# Reading an antibody interface with a DUF4332 protein

The target is a DUF4332 domain-containing protein from the marine cyanobacterium Prochlorococcus. The site lies in its N-terminal portion, across short helices and the loops beside them. The binder is an antibody Fv with chains VH and VL, and each chain is numbered sequentially. All structures and binding effects described here are computed, not measured.

Target sequence: MNNKSLLKDLPKNFYQEEKILISNNIKTWDSLLSISDEEINHLIYGSLGSVRNLKRLKCIAYFICTLDIQLNEAALLMHSGLISNKAISRLTPQELVQKTGRFERILRTGRIPIIDLKKAHFLIEKAKKTLLDLPKSY

Starting design: VH: QVQLVQSGAEVKKPGASVKVSCKASGYTINRYGLHWVRQAPGQGLEWMGWIITFLGRTSYAQKVQGRVTMTADTSTSTAYMDLRSLRSDDTAVYYCARNSSDDIMVVWGQGTTVTVSS VL: DIVMTQTPLSLSVTPGQPASISCKSSQSLQGSNGFTLLYWYLQKPGQPPQLLIQWVSNRFSGVPDRFSGSGSGTDFTLKISRVEAEDVGIYYCMQSLEDSYTFGQGTKVEIK

Backbone model:
């Protein structure tokens, strides 16, 4: 079984959304990616979850599925304001490192940056490649 | 309060089909996932499958896979469970049960007795 | 399919005394997202089932606090601290870990 396809290790701020997804048999990143904005509104109605948080999880699902990366990398891209492979594909490796590094410094983690120049180059090339293969319905 | 009202009792012969209906009131049938659960006389509960109309998904229990079809008609707010090639061990009370946003099988219909006998 | 095994299958209890029901699964019910996908339902005589507890220990709205659930992995317990006449019926555990949901055999609770 591919552990990258499973919704797990979500941050605590997604607790309510996680409950909703489980109860509706949405247990993998690719099944979450397939959910439309209208379907998100259906899932959230009458619950303690938020549309904003489900859309954030869908953005994370998009990066995990299309770039074949880990949750922490996908979350960093999203929080750095990079919401599409098109946005990533337009950057130089230096620009990508700078954008994601700025967010990590704001958090003051003190950790080695998750995305270095080599990783940034890989992500940009992967983003360009997936834009050629992405179905219109995504 | 009645939110799910099922069709009446059915008597069938082996080899026939049965179509049990489950009509929603107070909400549209496609709002939440809907399960079908049966209970043979003197026996426990057996999950048969569910339909999540707003996601375009169905899932069926292996034991009934190939013999069951679950559908919903939004215009009449009614779900259906169609069970084919009936056998005597399909004799049971058939329930529909709906989810809420994050709870599973929280509202149940009254049940429909299906008797399969020669 | 995941097999759910309940013990005992029948339980006769003096009113006001505790009751305990065991449910064992053939594999761990801990899901990919850290939740344990174990539920308890009660079917009172002549009624459809009703949800009591989800995710091992989370009581559904309106369920009295004399009902409690516990356990992890493959071993789960439902406890009723003081059995009342309205608690009579058949108790089922259920799992939703896999796409095909399964119930335990049921535990019939009666008053002596």
């Amino acid at each position: 079984m591919n552990n990258k396809s499973l919704l797990k290790d979500l941050p605590k701020n997604f607790y309510q959304e996680e409950k909703i997804l489980i109860s509706n048999n949405i247990k993998t990143w690719d099944s979450l990616l397939s959910i439309s904005d209208e379907e998100i509104n259906h899932l959230i109605y009458g619950s303690l979850g938020s549309v904003r948080n489900l859309k954030r999880l869908k953005c994370i699902a998009y990066f995990i599925c299309t770039l074949d990366i880990q949750l922490n990398e996908a979350a960093l891209l999203m929080h750095s304001g990079l919401i599409s492979n098109k946005a990533i594909s337009r950057l130089t490796p230096q620009e990508l490192v700078q954008k994601t590094g700025r967010f990590e410094r704001i958090l003051r983690t003190g950790r080695i940056p998750i995305i270095d120049l080599k990783k940034a180059h890989f992500l940009i090339e992967k983003a360009k490649k997936t834009l050629l293969d992405l179905p219109k319905s995504y | 309060q009645v939110q799910l009202v099922q069709s009446g009792a059915e008597v069938k012969k082996p080899g026939a089909s049965v179509k049990v209906s489950c009509k929603a009131s107070g909400y549209t049938i496609n709002r939440y996932g809907l399960h079908w659960v049966r209970q043979a006389p003197g026996q426990g509960l057996e999950w048969m499958g569910w339909i999540i109309t707003f996601l375009g998904r169905t899932s069926y229990a292996q034991k009934v896979q190939g013999r069951v079809t679950m559908t919903a008609d939004t215009s009449t707010s009614t779900a259906y469970m169609d069970l084919r090639s009936l056998r005597s061990d399909d004799t049971a009370v058939y329930y529909c049960a709906r989810n809420s946003s994050d709870d599973i099988m929280v509202v149940w219909g009254q049940g429909t007795t299906v008797t399969v006998s020669s | 399919d995941i097999v759910m095994t309940q013990t005992p299958l029948s339980l006769s209890v003096t009113p006001g005394q505790p009751a305990s029901i065991s449910c064992k699964s053939s594999q761990s019910l801990q899901g990919s997202n850290g939740f344990t996908l174990l539920y308890w339902y009660l079917q009172k005589p002549g009624q459809p089932p009703q949800l009591l507890i989800q995710w091992v220990s989370n009581r559904f709205s309106g369920v009295p606090d004399r009902f409690s659930g516990s356990g992890s992995g493959t071993d789960f317990t439902l406890k009723i601290s003081r059995v009342e006449a309205e608690d009579v019926g058949i108790y089922y555990c259920m799992q939703s870990l896999e796409d095909s949901y399964t119930f335990g055999q049921g535990t019939k609770v009666e008053i002596k």

Each variant is made from the baseline, the highest-ranked design so far, and compared with it.

## CDR-L1 and the edge of CDR-H1

What happens when G34R gives a glycine position in VL a long, charged side chain?

The variant is a better predicted binder and becomes the baseline. VL Gly34 has no steady contact with the target, whereas Arg34 lies against target Tyr15 and forms a salt bridge with Glu18. Reaching this helix probably outweighs a loss elsewhere, the hydrogen bond from VH Arg57 to the backbone of target Asn25.

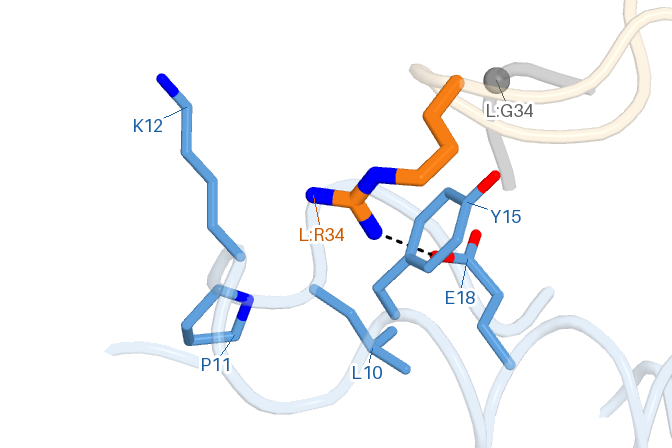
VL G34R near target Tyr15 and Glu18, with the old side chain in gray, the new one in orange and target residues in blue. Only one of the repeated predictions is pictured each time, with dashes for its possible hydrogen bonds; the text goes by what most predictions agree on, which may be fewer bonds.

How does VL L37M, which exchanges a branched side chain for a flexible one, compare?

It ranks about the same, so Leu37 stays. Leucine only grazes target Ile22, and methionine rests against it more fully. Both are hydrophobic and similar in size, which may be why the closer contact makes little difference.

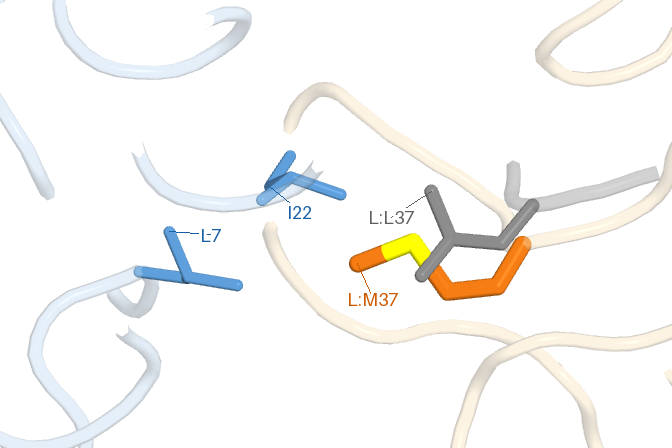
VL L37M beside target Leu7 and Ile22.

What follows from combining VH R31Y with VL F35E?

The result is a large predicted loss, and neither mutation is kept. In the baseline, VH Arg31 of CDR-H1 leans on target Tyr45 and hydrogen-bonds to its backbone, while VL Phe35 covers target Tyr15, Glu18 and Lys19. The variant cannot be placed reliably on the target, so its contacts are unknown. Replacing an aromatic ring with a negative charge beside Glu18 is a plausible cause, but this pair does not separate the two mutations.

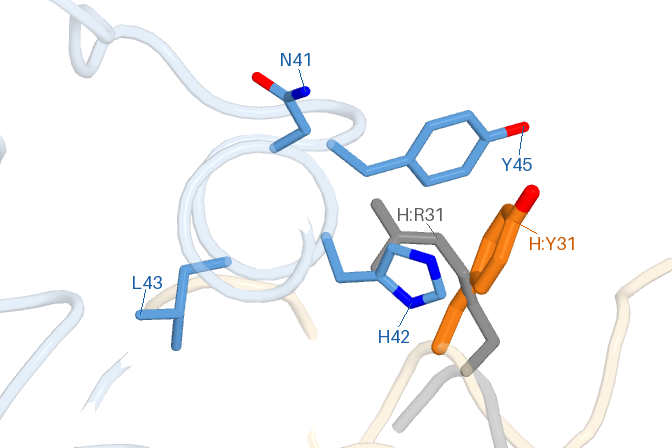
VH R31Y with target Asn41, His42, Leu43 and Tyr45.

How does the design fare with G31Y and R34K together in VL?

It ranks far higher, and both mutations enter the baseline. Where VL Gly31 has no lasting contact, Tyr31 fits against target Lys8, Ile22 and Lys27 and hydrogen-bonds to the backbone of Leu7. Tyrosine suits such a spot because its ring can meet isoleucine and the hydrocarbon stems of lysines while its hydroxyl remains available for hydrogen bonding.

VL Lys34 keeps the arginine's contact with target Tyr15 and its salt bridge with Glu18, and adds a hydrogen bond to the backbone of Leu10. The tyrosine makes the more obvious structural change, but the credit belongs to the pair.

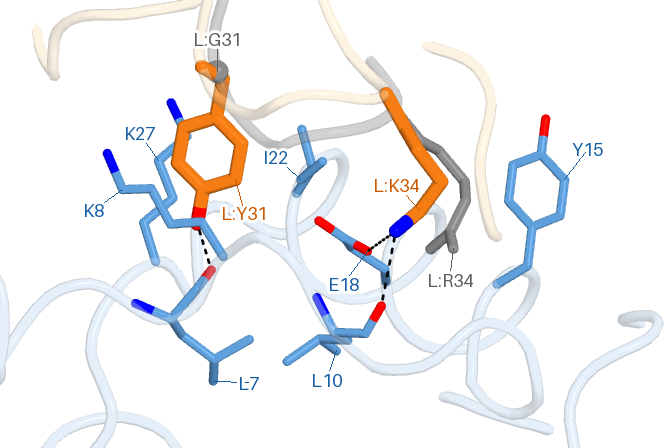
VL G31Y and R34K among target Leu7, Lys8, Leu10, Tyr15, Glu18, Ile22 and Lys27.

What does an aromatic ring do at VL position 37, in L37F?

This variant is a poorer predicted binder, and leucine remains. VL Phe37 keeps the contact with target Ile22 and also reaches Lys27, while VL Trp55 now touches Ile22 too. However, VH Ile52 loses contact with target Asn24, and VH Arg57 and Asn99 lose their hydrogen bonds to the backbones of target Ser31 and Ser23, respectively. The rigid ring may shift how the whole Fv sits in a way that flexible methionine does not.

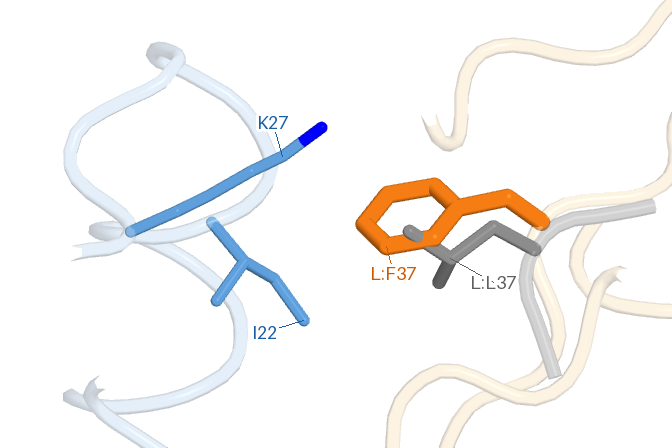
VL L37F next to target Ile22 and Lys27.

## CDR-H3 and CDR-H2

Where does VH I104Y, in CDR-H3, place the design?

It ranks lower and is not carried forward. VH Ile104 sits against target Ser23. Tyrosine preserves that contact and adds a hydrogen bond to the backbone of target Ile22, and VL Lys34 picks up a contact with target Lys12. These additions do not explain the predicted loss.

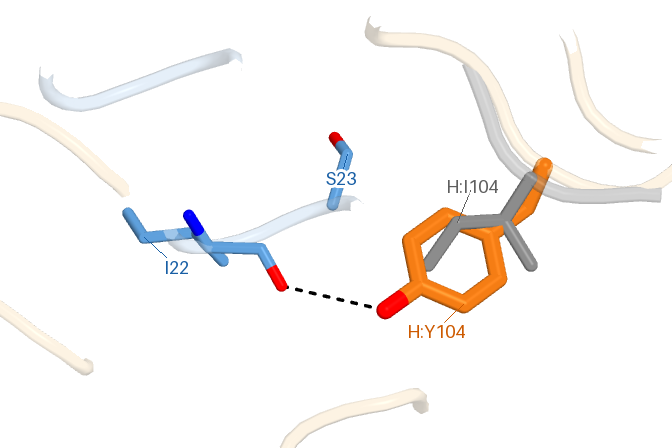
VH I104Y beside target Ile22 and Ser23.

What if two hydrophobic VH residues become polar, through F54Q and I104H?

The pair gives a predicted loss, leaving the baseline unchanged. In CDR-H2, Gln54 still touches target His42 and Leu43, as phenylalanine does, and adds a hydrogen bond to Asn24. VH His104 stays against target Ser23 and bonds to its backbone, while VH Leu55 gains contact with target Leu43.

As with VL L37F, though, VH Ile52 leaves target Asn24, and VH Arg57 and Asn99 give up their bonds to the target backbone. New polar contacts must repay the cost of shedding water, and these may not also cover the lost ones. Neither mutation is tested alone.

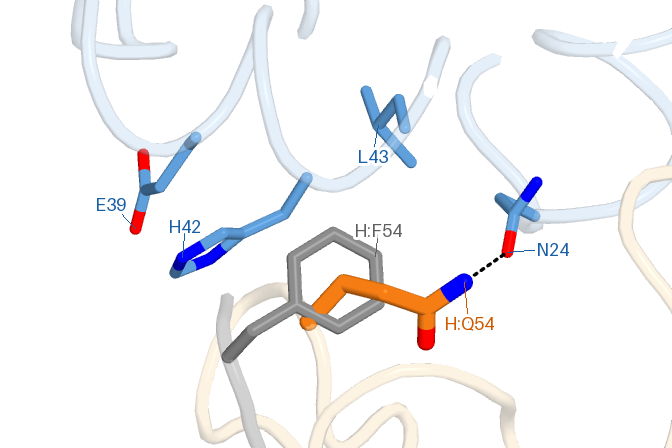
VH F54Q with target Asn24, Glu39, His42 and Leu43.

What is the effect of lengthening a small CDR-H3 side chain with VH S101M?

The variant ranks lower, so serine stays. The backbone of VH Ser101 hydrogen-bonds to target Asn24. Met101 lacks this bond and instead lies along target Gly46 and Ser47, while VH Arg31 gains a bond to the backbone of target Tyr45. A small residue may be what lets the loop's backbone approach Asn24 closely.

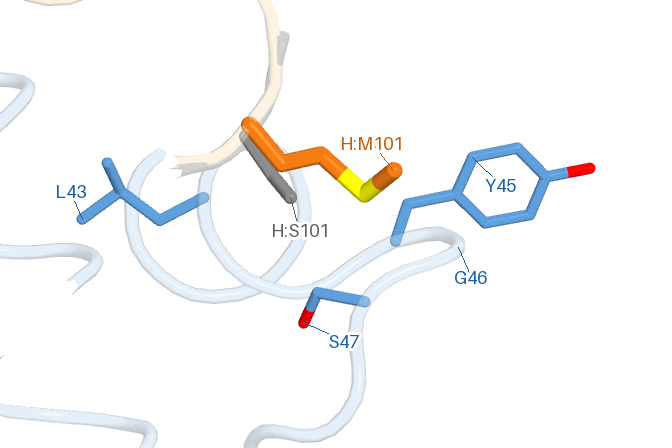
VH S101M near target Leu43, Tyr45, Gly46 and Ser47.

## The VH surface facing target His42 and Tyr45

Does removing a positive charge with VH R31M change the ranking?

Predicted binding is essentially unchanged, and Arg31 is retained. In this baseline the arginine simply rests against target Tyr45, and methionine does the same. The contact appears not to need a charge.

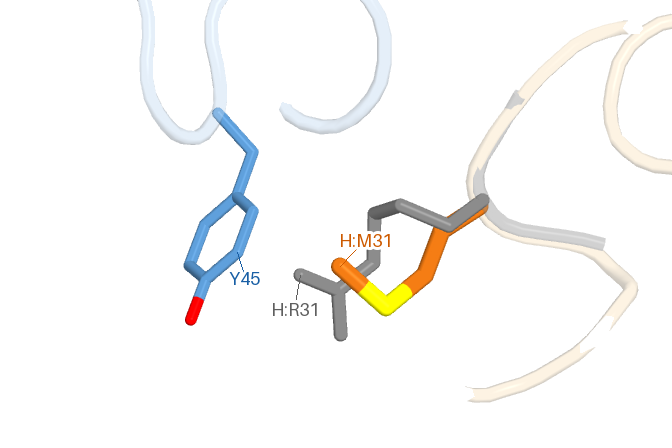
VH R31M beside target Tyr45.

How do the smaller polar residues of VH R31N and I52T compare?

They rank about level with the baseline and are not adopted. VH Asn31 trades the contact with target Tyr45 for a hydrogen bond to His42. VH Thr52 makes no steady contact, whereas isoleucine touches target Asn24. Each change may be minor, or their effects may cancel.

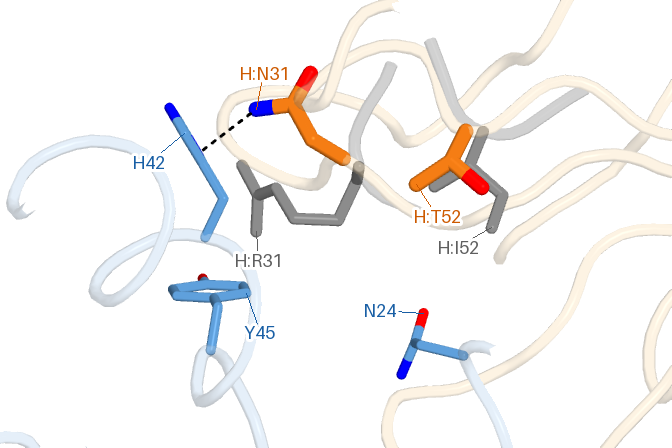
VH R31N and I52T with target Asn24, His42 and Tyr45.

What happens when VH F54I replaces a ring with a branched hydrophobic side chain?

The variant is a poorer predicted binder, and Phe54 stays. Phenylalanine spans target His42 and Leu43, but isoleucine reaches only His42. VH Arg57 also loses its hydrogen bond to the backbone of target Ser31. That bond is missing from the variant containing F54Q as well, which suggests that the broad ring helps seat CDR-H2 in a way that hydrophobicity alone does not.

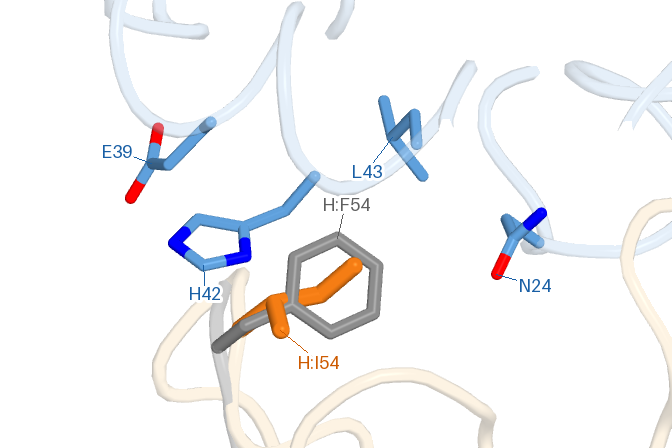
VH F54I among target Asn24, Glu39, His42 and Leu43.

## Loops on both sides of the VH and VL junction

What comes of pairing VH N99V with VL F35D?

The variant ranks far lower and is set aside. In the baseline, VH Asn99 hydrogen-bonds to the backbone of target Ser23, and VL Phe35 lies across target Tyr15, Glu18, Lys19 and Ile22. No dependable bound arrangement emerges for the variant. Valine's side chain cannot form a hydrogen bond, and aspartate brings a negative charge near Glu18 with little surface for packing. Both variants with an acid at VL position 35 show large predicted losses, although each carries a second mutation that could contribute.

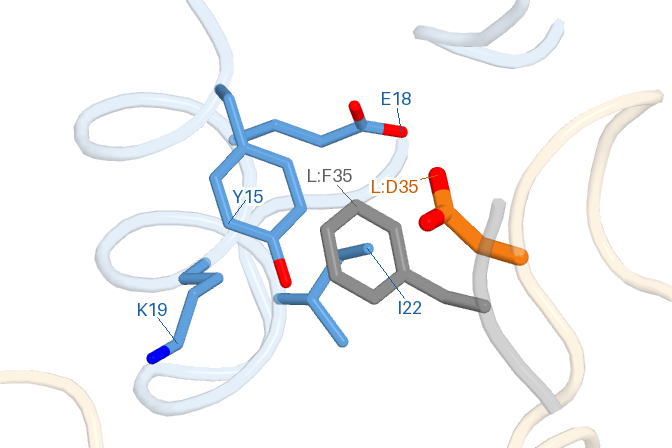
VL F35D with target Tyr15, Glu18, Lys19 and Ile22.

How does the interface respond to VL S32Y in CDR-L1 with VL D99S in CDR-L3?

This is a much poorer predicted binder, and neither mutation is kept. VL Ser32 touches target Asp9 and hydrogen-bonds to Glu18. Tyr32 gives up both and lies on target Lys8, which VL Tyr31 no longer contacts. VL Asp99 only brushes target Asn25, and Ser99 has no steady partner.

Across the interface, VH Ile52 loses target Asn24 and VH Asn99 loses its bond to target Ser23. A bulky residue at VL position 32 may crowd its neighbor and tilt the Fv, though an effect of D99S cannot be excluded.

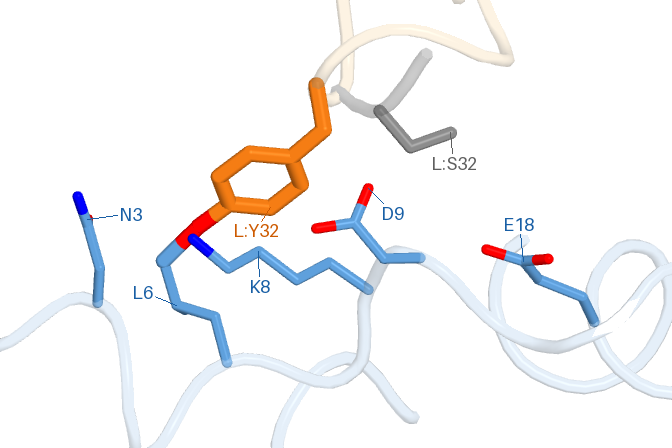
VL S32Y near target Lys8, Asp9 and Glu18.

What results when VH D103I removes an acid and VL N33R adds a base?

The pair yields a predicted gain, and both mutations join the baseline. The contacts do not account for it. VH Ile103 only skims target Ser23, as aspartate does. VL Arg33, like asparagine, touches target Asp9 and hydrogen-bonds to it through its own backbone. VL Lys34 even loses its bond to the backbone of target Leu10 and its salt bridge with Glu18. The more positive overall charge might help near acidic target residues, but this is conjecture, and neither mutation can be credited alone.

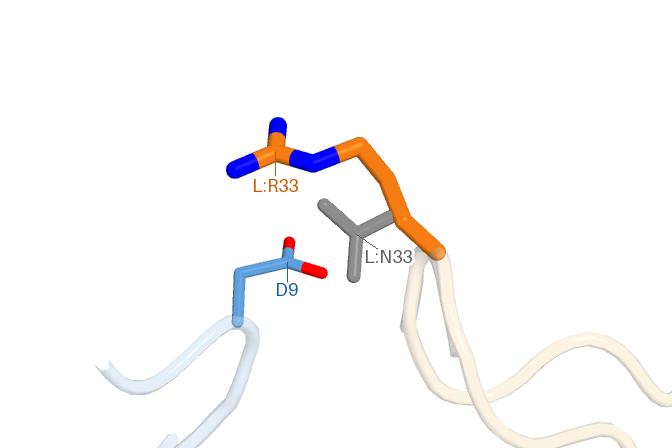
VL N33R beside target Asp9.

What does shortening the CDR-H1 arginine with VH R31S do?

It leaves the ranking about where it is, so Arg31 remains. Serine keeps the contact with target Tyr45 but lacks the arginine's hydrogen bond to the backbone of His42. Together with the methionine and asparagine variants, this points to a tolerant position.

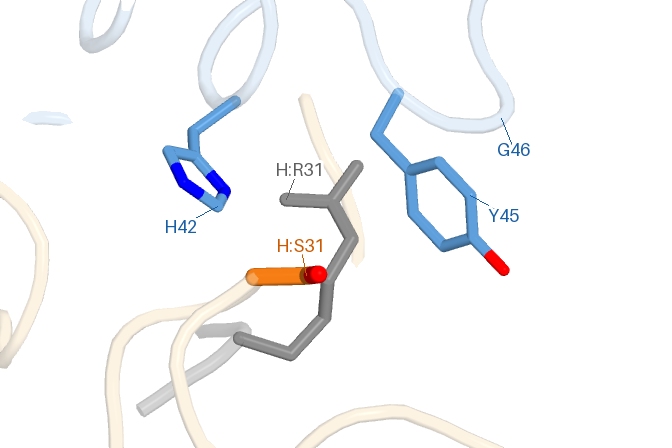
VH R31S with target His42, Tyr45 and Gly46.

## The whole interface

The highest-ranked design carries VH D103I and VL G31Y, N33R and G34K relative to the start. It is a far better predicted binder than the starting design, and its interface is modelled with confidence.

Its sequence: VH: QVQLVQSGAEVKKPGASVKVSCKASGYTINRYGLHWVRQAPGQGLEWMGWIITFLGRTSYAQKVQGRVTMTADTSTSTAYMDLRSLRSDDTAVYYCARNSSDIIMVVWGQGTTVTVSS VL: DIVMTQTPLSLSVTPGQPASISCKSSQSLQYSRKFTLLYWYLQKPGQPPQLLIQWVSNRFSGVPDRFSGSGSGTDFTLKISRVEAEDVGIYYCMQSLEDSYTFGQGTKVEIK

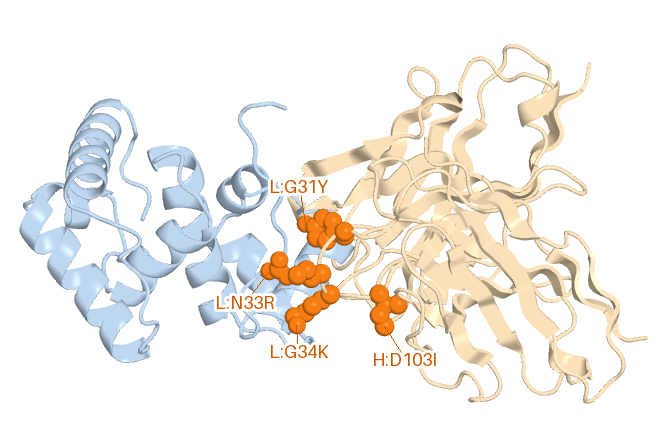
The whole final complex, with the target in pale blue, the binder in pale orange and side chains that differ from the start as orange spheres.

In VL, the predictions favor a CDR-L1 that covers both the target's N-terminal loop and the helix from Tyr15 to Ile22. That means aromatic residues at VL positions 31 and 35, a small serine at 32, a long basic side chain at 34 to reach target Tyr15, and leucine or methionine at 37. VL Arg33 is favored together with VH Ile103. The evidence for VL positions 31, 32 and 35 likewise comes from paired mutations. VL Trp55 on target Lys19, and the backbone bonds from VL Ser96 and Leu97 to target Lys27, persist but are untested.

In VH, the predictions favor an aromatic Phe54 across target His42 and Leu43, a small Ser101 beside target Asn24, and an aliphatic Ile104 against target Ser23. The bond from VH Asn99 to the Ser23 backbone seems worth preserving, since several lower-ranked variants lose it. VH Trp50 on target Asn24 and Asn25, and the salt bridge from VH Asp102 to target Lys19, are also retained without being tested. VH position 31 accepts several side chains.

The predictions argue against acids at VL position 35 and against extra bulk at VL positions 32 and 37 or VH positions 101 and 104. They also disfavor new local contacts that come at the cost of the hydrogen bonds from VH to the backbones of target Ser23 and Ser31.